Editing a minibinder against a PepSY domain-containing protein

The target was a PepSY domain-containing protein from Rhodospirillales.

Target sequence: MILSIRSRPILAAGALAFTLAASPALADDPPPANAQPLSQIIQTLEQQIDVAYFEEIEWNDGRWEVEYIGDDGRKREVHVDPTTAQITERN

Starting binder sequence: QAAAAAALKKAFKIKKKKGGKVAVEIGGVDIFFKTEEQAEQALSADDVEQLFQIFQKYYEKKKKQ

A model of the two together, with the target as the first chain:
Amino acid sequence: MILSIRSRPILAAGALAFTLAASPALADDPPPANAQPLSQIIQTLEQQIDVAYFEEIEWNDGRWEVEYIGDDGRKREVHVDPTTAQITERN
Amino acid sequence: QAAAAAALKKAFKIKKKKGGKVAVEIGGVDIFFKTEEQAEQALSADDVEQLFQIFQKYYEKKKKQ
Repeated sequence: MILSIRSRPILAAGALAFTLAASPALADDPPPANAQPLSQIIQTLEQQIDVAYFEEIEWNDGRWEVEYIGDDGRKREVHVDPTTAQITERN
Repeated sequence: QAAAAAALKKAFKIKKKKGGKVAVEIGGVDIFFKTEEQAEQALSADDVEQLFQIFQKYYEKKKKQ
């Protein structure tokens, strides 16, 4: 009984942000009302990455997916949180 | 506000692309959404103008390459 509770899913990290702590940006919805405008997000990105030029952007899964060419000529992609403008994933 | 939708449509074309997704092209950069309505809700007219200015500087830089 208590053991089943003990299975500590590491994911438990979840303390789960308790699934119900909805993230501010849900999939398929537009950016939430308190999100930063995309233009501001891109300006913030310009300070964090070495961009030669941007190629494509997509609103997906509650975040911005930004594809760009770096100054080294490589195609790269970052995922950006719409509320904080922080990069949440780099590829 | 009401003019915002018209200005968006006039400033750039919303296109259907990529398996039924919608793209807004601003300054040579495609921004993809699931629907036209999602795009209109995500991008204000001021935002589109600012994005155009941002992306235009990169577009000219690329052309000078």

All structures and binding effects described here were predicted by computation, and none was measured.

1. The first step changed the binder's K to R at position 9, K to L at position 17 and F to I at position 32. The result was a predicted gain, and this design became the baseline. Neither position 9 nor 17 made steady contact with the target. On the binder's third strand, I32 kept the phenylalanine's packing against target E56 and E58 and its backbone hydrogen bonds to I57 and W59. Binder K34 gained a hydrogen bond to target N60, but no single edit could be credited.

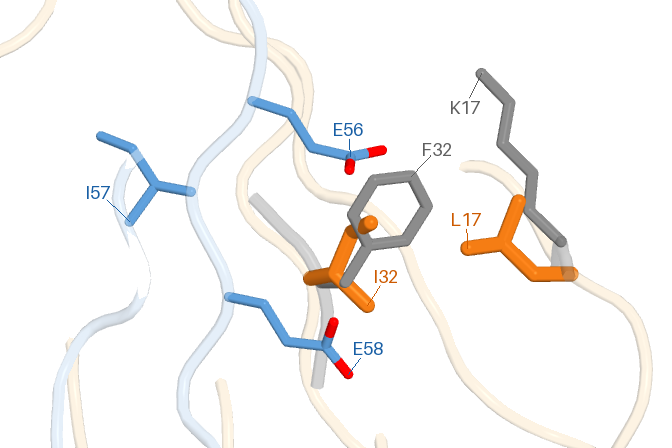
F to I at position 32 and K to L at position 17, with target E56, I57 and E58; old side chains are gray, new ones orange and target residues blue. Throughout, dashed lines are the polar contacts of just the one model drawn; some don't hold up in repeat predictions, and the text doesn't count them.

2. Changing V to M at position 29, Q to I at position 38 and Y to F at position 58 gave a predicted loss. M29, on the third strand, added contact with target E55. In the second helix, I38 gave up the glutamine's hydrogen bond to the target's D28 backbone and its contact with W59. In the third helix, F58 kept the ring's packing but lacked the hydroxyl that had bonded to target E46. The missing polar contacts may have outweighed the added packing.

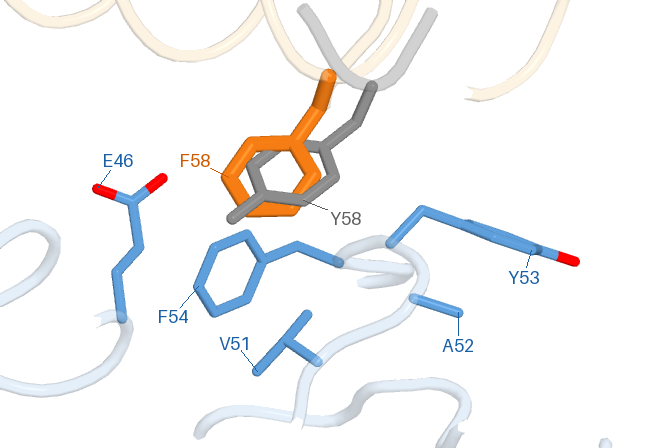
Y to F at position 58, with target E46, V51, A52, Y53 and F54.

3. Three edits in the third helix, D to E at position 47, Q to E at position 50 and L to E at position 51, led to a predicted loss. D47 had hydrogen-bonded to the backbone of target L38 and S39 and to the S39 side chain, whereas the longer glutamate only rested against P37. E50, like Q50, hardly reached S39. E51 found a backbone bond to S39 but put a charge beside the nonpolar L38, probably a poor trade.

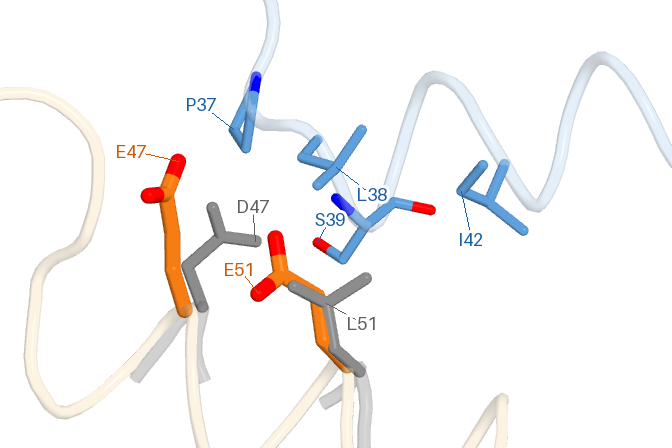
D to E at position 47 and L to E at position 51, with target P37, L38, S39 and I42.

4. A large predicted loss followed K to H at position 21, V to F at position 29 and Y to V at position 58. On the second strand, H21 could not maintain the lysine's salt bridge to target E58. Binder V58 still touched target E46 but lost the hydrogen bond and all contact with V51 through F54. F29 added contact with target E55, apparently too little to compensate.

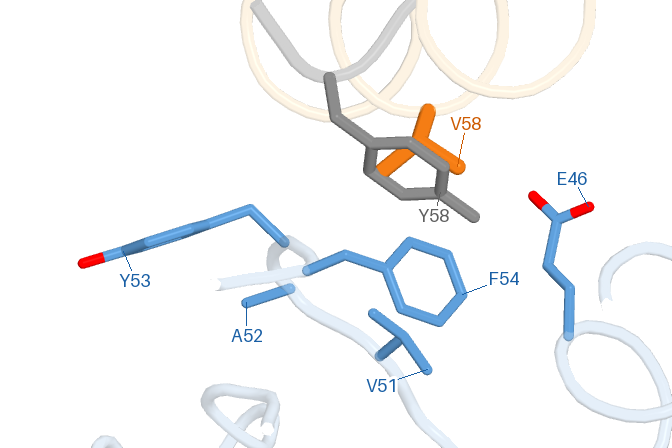
Y to V at position 58, with target E46, V51, A52, Y53 and F54.

5. This step combined V to H at position 29, D to M at position 30 and I to W at position 31, for a large predicted loss. The binder could no longer be placed reliably on the target. All three original residues had met target I57, with I31 also lying against L38. Bulkier side chains may have crowded the strand pairing, though no new contacts were available to confirm this.

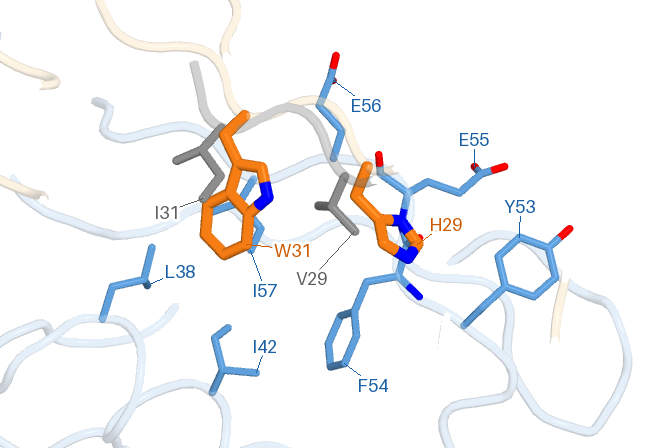
I to W at position 31 and V to H at position 29, laid onto the baseline pose, with target L38, I42 and Y53 through I57.

6. Swapping K to R at position 57 and K to R at position 62 left predicted binding essentially unchanged, and the baseline was retained. Both sites lay in the third helix. R57 kept the salt bridge to target E46 and R62 still lay against target Y53, as might be expected when one long, positive side chain replaces another.

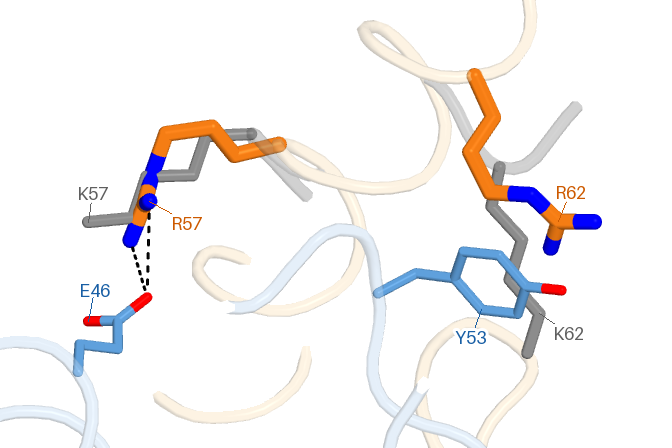
K to R at positions 57 and 62, with the baseline laid onto the new pose and target E46 and Y53 shown.

7. The edits V to R at position 29, I to K at position 32 and D to L at position 47 produced a large predicted loss. K32 formed a salt bridge with target E56. R29 bonded to the target's F54 backbone but lost contact with E56 and I57. L47 sat against target L38 and S39 without the aspartate's hydrogen bonds. New polar contacts on the strand seemingly could not repay what was surrendered.

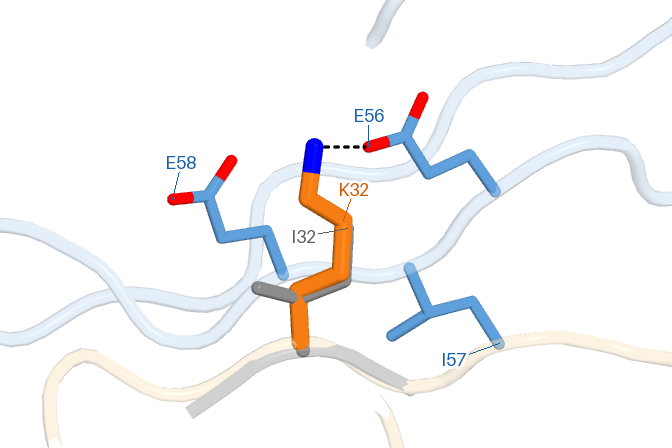
I to K at position 32, with target E56, I57 and E58.

8. Next came K to M at position 21, D to R at position 30 and I to P at position 31. The predicted loss was large. The uncharged M21 lost the salt bridge to target E58, R30 lost the backbone bond to I57, and P31 no longer reached L38. Proline has no backbone NH and fits poorly within a strand, so it may have disturbed its neighbor's pairing too.

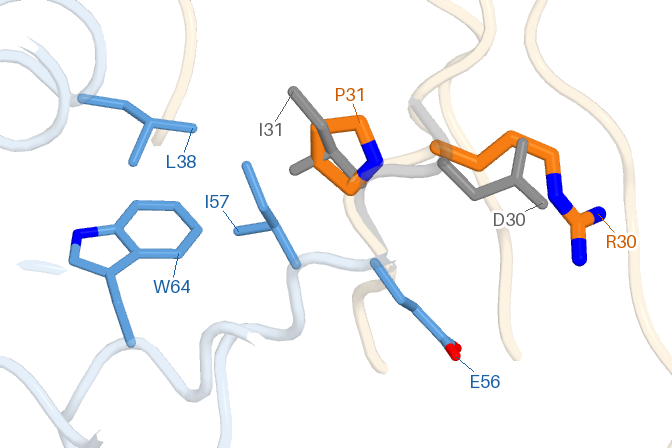
I to P at position 31 and D to R at position 30, with target L38, E56, I57 and W64.

9. With I to Y at position 32 and Y to W at position 58, the design showed a predicted loss. Y32 made the same contacts as isoleucine. W58 bonded to the target's A52 backbone but gave up the bond to E46 and contact with V51, suggesting that the larger ring fitted this patch less well than tyrosine.

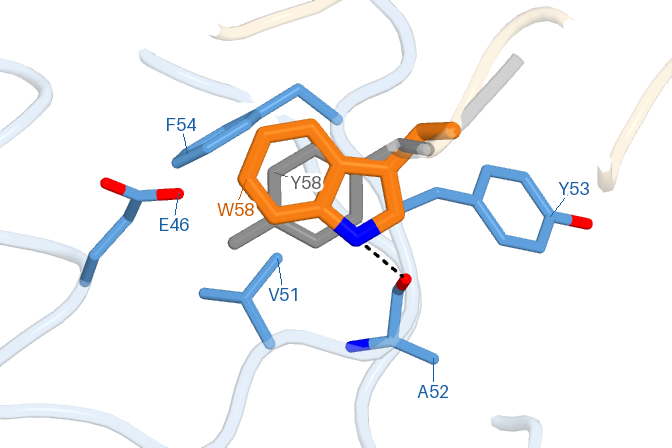
Y to W at position 58, with target E46, V51, A52, Y53 and F54.

10. Changing I to S at position 54, F to Y at position 55 and Q to R at position 65 brought a large predicted loss. In the third helix, the small S54 lost the isoleucine's packing against target S39 and Q43, and Y55 kept target F54 but lost I57. The terminal R65 no longer held contact with target Y53. Poorer nonpolar packing was a plausible cause.

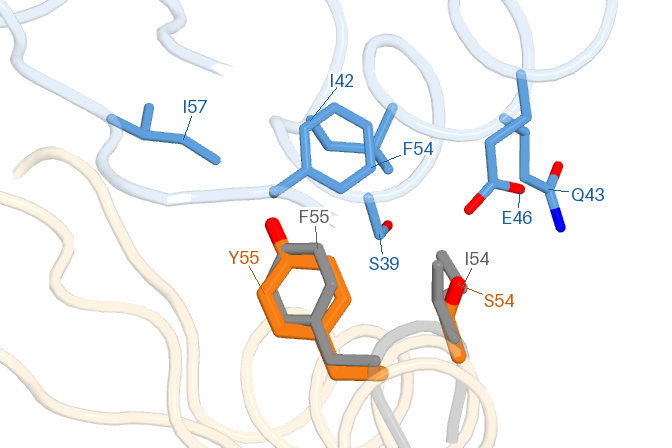
F to Y at position 55 and I to S at position 54, with target S39, I42, Q43, E46, F54 and I57.

11. This step made I to H at position 26, V to T at position 29 and Q to S at position 56. It yielded a predicted gain and became the baseline. Positions 26 and 56, in the second strand and third helix, had no steady target contact. T29, shaped like valine but carrying a hydroxyl, traded contact with target E56 and I57 for a hydrogen bond to the F54 backbone. Binder D30 also gained a backbone bond to target E55. The extended strand pairing may have helped, despite some lost packing at binder I54 and F55.

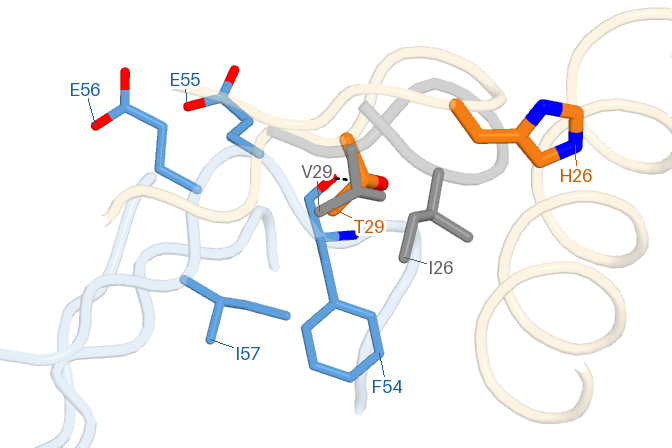
V to T at position 29 and I to H at position 26, with target F54, E55, E56 and I57.

12. A large predicted loss came from Q to A at position 38 and D to G at position 47. No trustworthy binding arrangement emerged. The edits removed the side chains that had hydrogen-bonded to target D28 and to L38 and S39, which probably left both helices less well anchored.

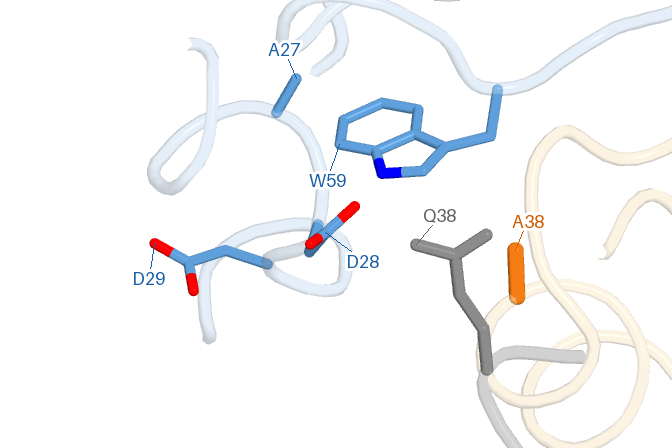
Q to A at position 38, laid onto the baseline pose, with target A27, D28, D29 and W59.

13. Together, F to M at position 33, Q to A at position 50 and L to H at position 51 caused a large predicted loss. On the third strand, M33 still met target W59 and W64, though without an aromatic ring. A50 lost the glutamine's hydrogen bond to target S39, while H51 gained one to that residue's backbone. Binder K34, Q38 and Q41 lost packing against target D28, W59 and P30, respectively, suggesting a wider disturbance.

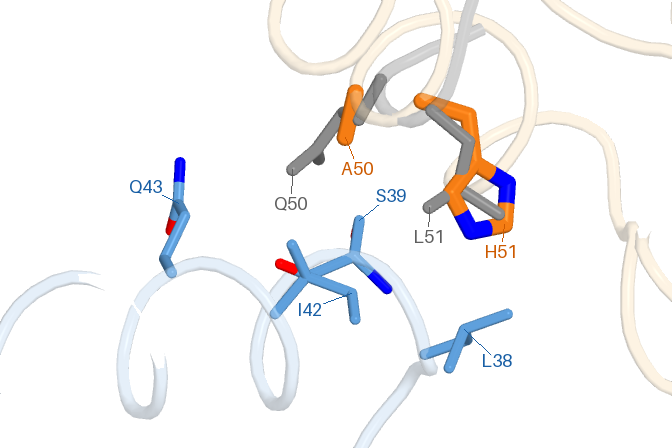
L to H at position 51 and Q to A at position 50, with target L38, S39, I42 and Q43.

14. Two neighboring edits, I to Y at position 32 and F to Y at position 33, resulted in a large predicted loss. Y32 kept its contacts, but Y33 lost target W59 and retained only W64. The bonds from binder T29 and D30 to the target's F54 and E55 backbone also disappeared. The added hydroxyl at position 33 may have suited the tryptophan patch poorly and shifted the strand.

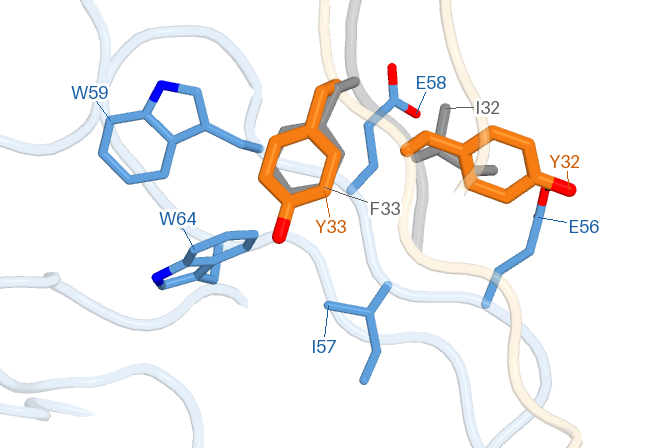
I to Y at position 32 and F to Y at position 33, with target E56, I57, E58, W59 and W64.

15. For L to W at position 51 and K to W at position 62, the prediction was a large loss. W62 stayed against target Y53, and W51 reached beyond target L38 and S39 to I42 and I57. Yet binder K34, Q38 and Q41 again lost packing. The large ring at position 51 may have made its new contacts by displacing other parts of the binder.

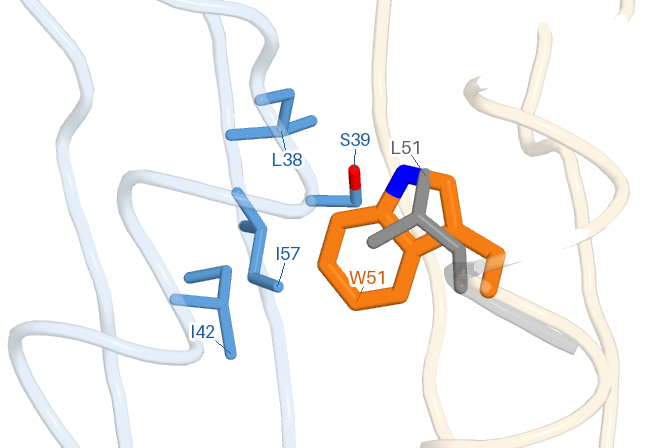
L to W at position 51, with target L38, S39, I42 and I57.

16. The pair D to H at position 30 and D to F at position 47 gave a large predicted loss. H30 kept the backbone bonds and removed a negative charge from beside target E56. F47, however, touched only target P37, with none of the aspartate's hydrogen bonds. Losing those bonds probably outweighed any relief of repulsion.

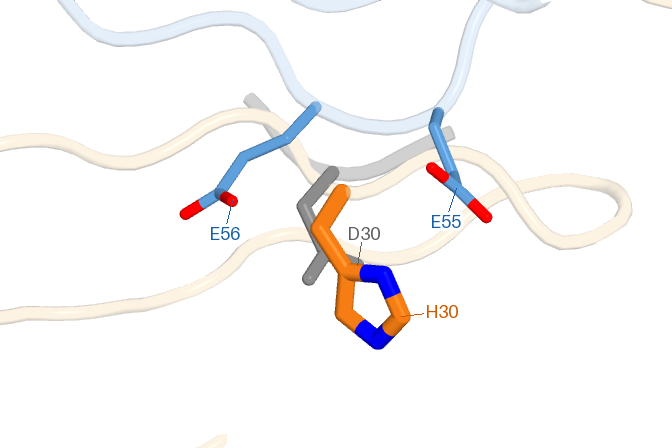
D to H at position 30, with the baseline laid onto the new pose and target E55 and E56 shown.

17. After I to G at position 32, F to E at position 55 and Y to F at position 58, there was a large predicted loss. The binder's placement became too uncertain to read contacts. Glycine could have loosened the pairing strand, glutamate replaced a ring that had met target I57, and phenylalanine lacked the hydroxyl for target E46. Any of these might have contributed.

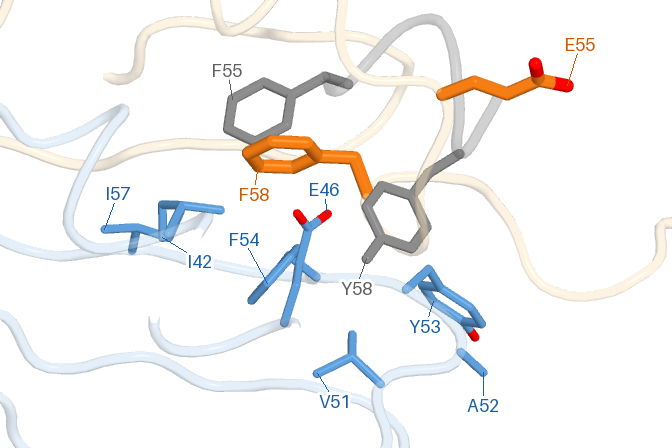
Y to F at position 58 and F to E at position 55, laid onto the baseline pose, with target I42, E46, V51 through F54 and I57.

18. A predicted loss accompanied I to M at position 31 and I to F at position 32. M31 kept target I57 but lost L38, while F32 made the same contacts as I32. Branched isoleucine favors strands and may have served better at either site.

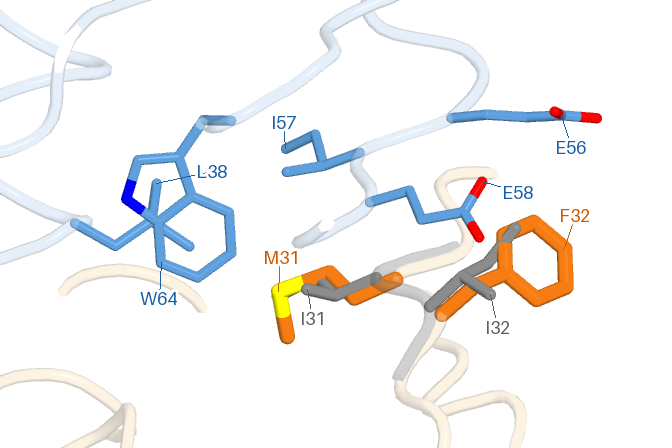
I to F at position 32 and I to M at position 31, with target L38, E56, I57, E58 and W64.

19. Changing D to A at position 30 and K to R at position 62 delivered a predicted gain, and both edits were kept. A30 preserved the backbone bonds to target E55 and I57 while removing the like charge near E56. R62 still lay against target Y53, and binder I54 regained contact with target S39. Since R62 had been part of the neutral step 6, charge relief seemed the likelier explanation, although neither edit was tested alone.

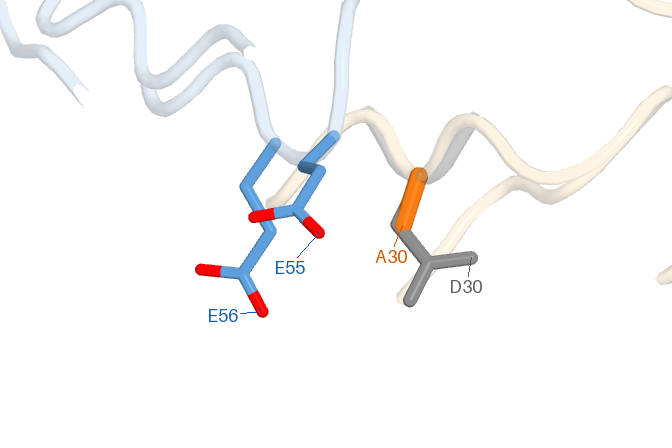
D to A at position 30, with target E55 and E56.

The design from step 19 was the best overall, carrying the edits of steps 1, 11 and 19. It showed a large predicted gain over the start and a confidently modelled interface.

Final binder sequence: QAAAAAALRKAFKIKKLKGGKVAVEHGGTAIIFKTEEQAEQALSADDVEQLFQIFSKYYEKRKKQ

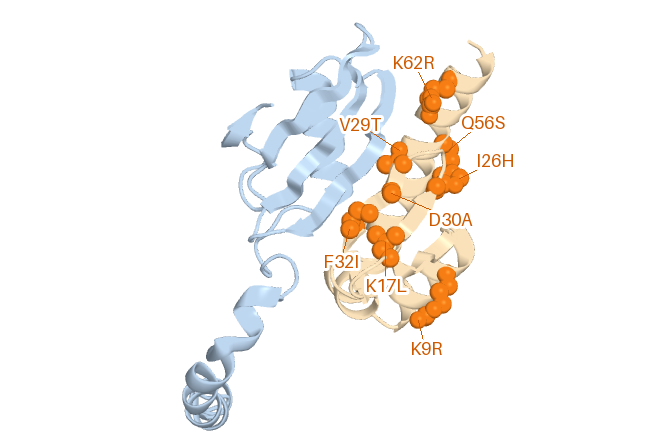
The final complex, with the target in pale blue, the binder in pale orange and side chains that differ from the start as orange spheres.

The predictions favored a binder strand paired with the target's E55 to W59 backbone, although edits made in groups left individual preferences tentative. Along that strand, they favored a compact hydroxyl-bearing threonine at position 29, a small uncharged residue at 30, isoleucines at 31 and 32, and phenylalanine at 33 against the target's tryptophans. Nearby, binder K21 supplied a positive charge for target E58, while K34 and Q38 held target D28.

In the third helix, the favored designs kept the short, hydrogen-bonding D47 for target L38 and S39, with Q50 also bonding to S39. Binder L51, I54 and F55 provided nonpolar packing against the target's helix and I57. Binder Y58 offered both a ring for target V51 through F54 and a hydroxyl for E46, flanked by long, positive side chains at positions 57 and 62.

The predictions argued against proline or glycine in the pairing strand, a negative charge beside target E56, oversized or charged residues at binder positions 51 and 55, and any of the tested replacements for binder D47 or Y58.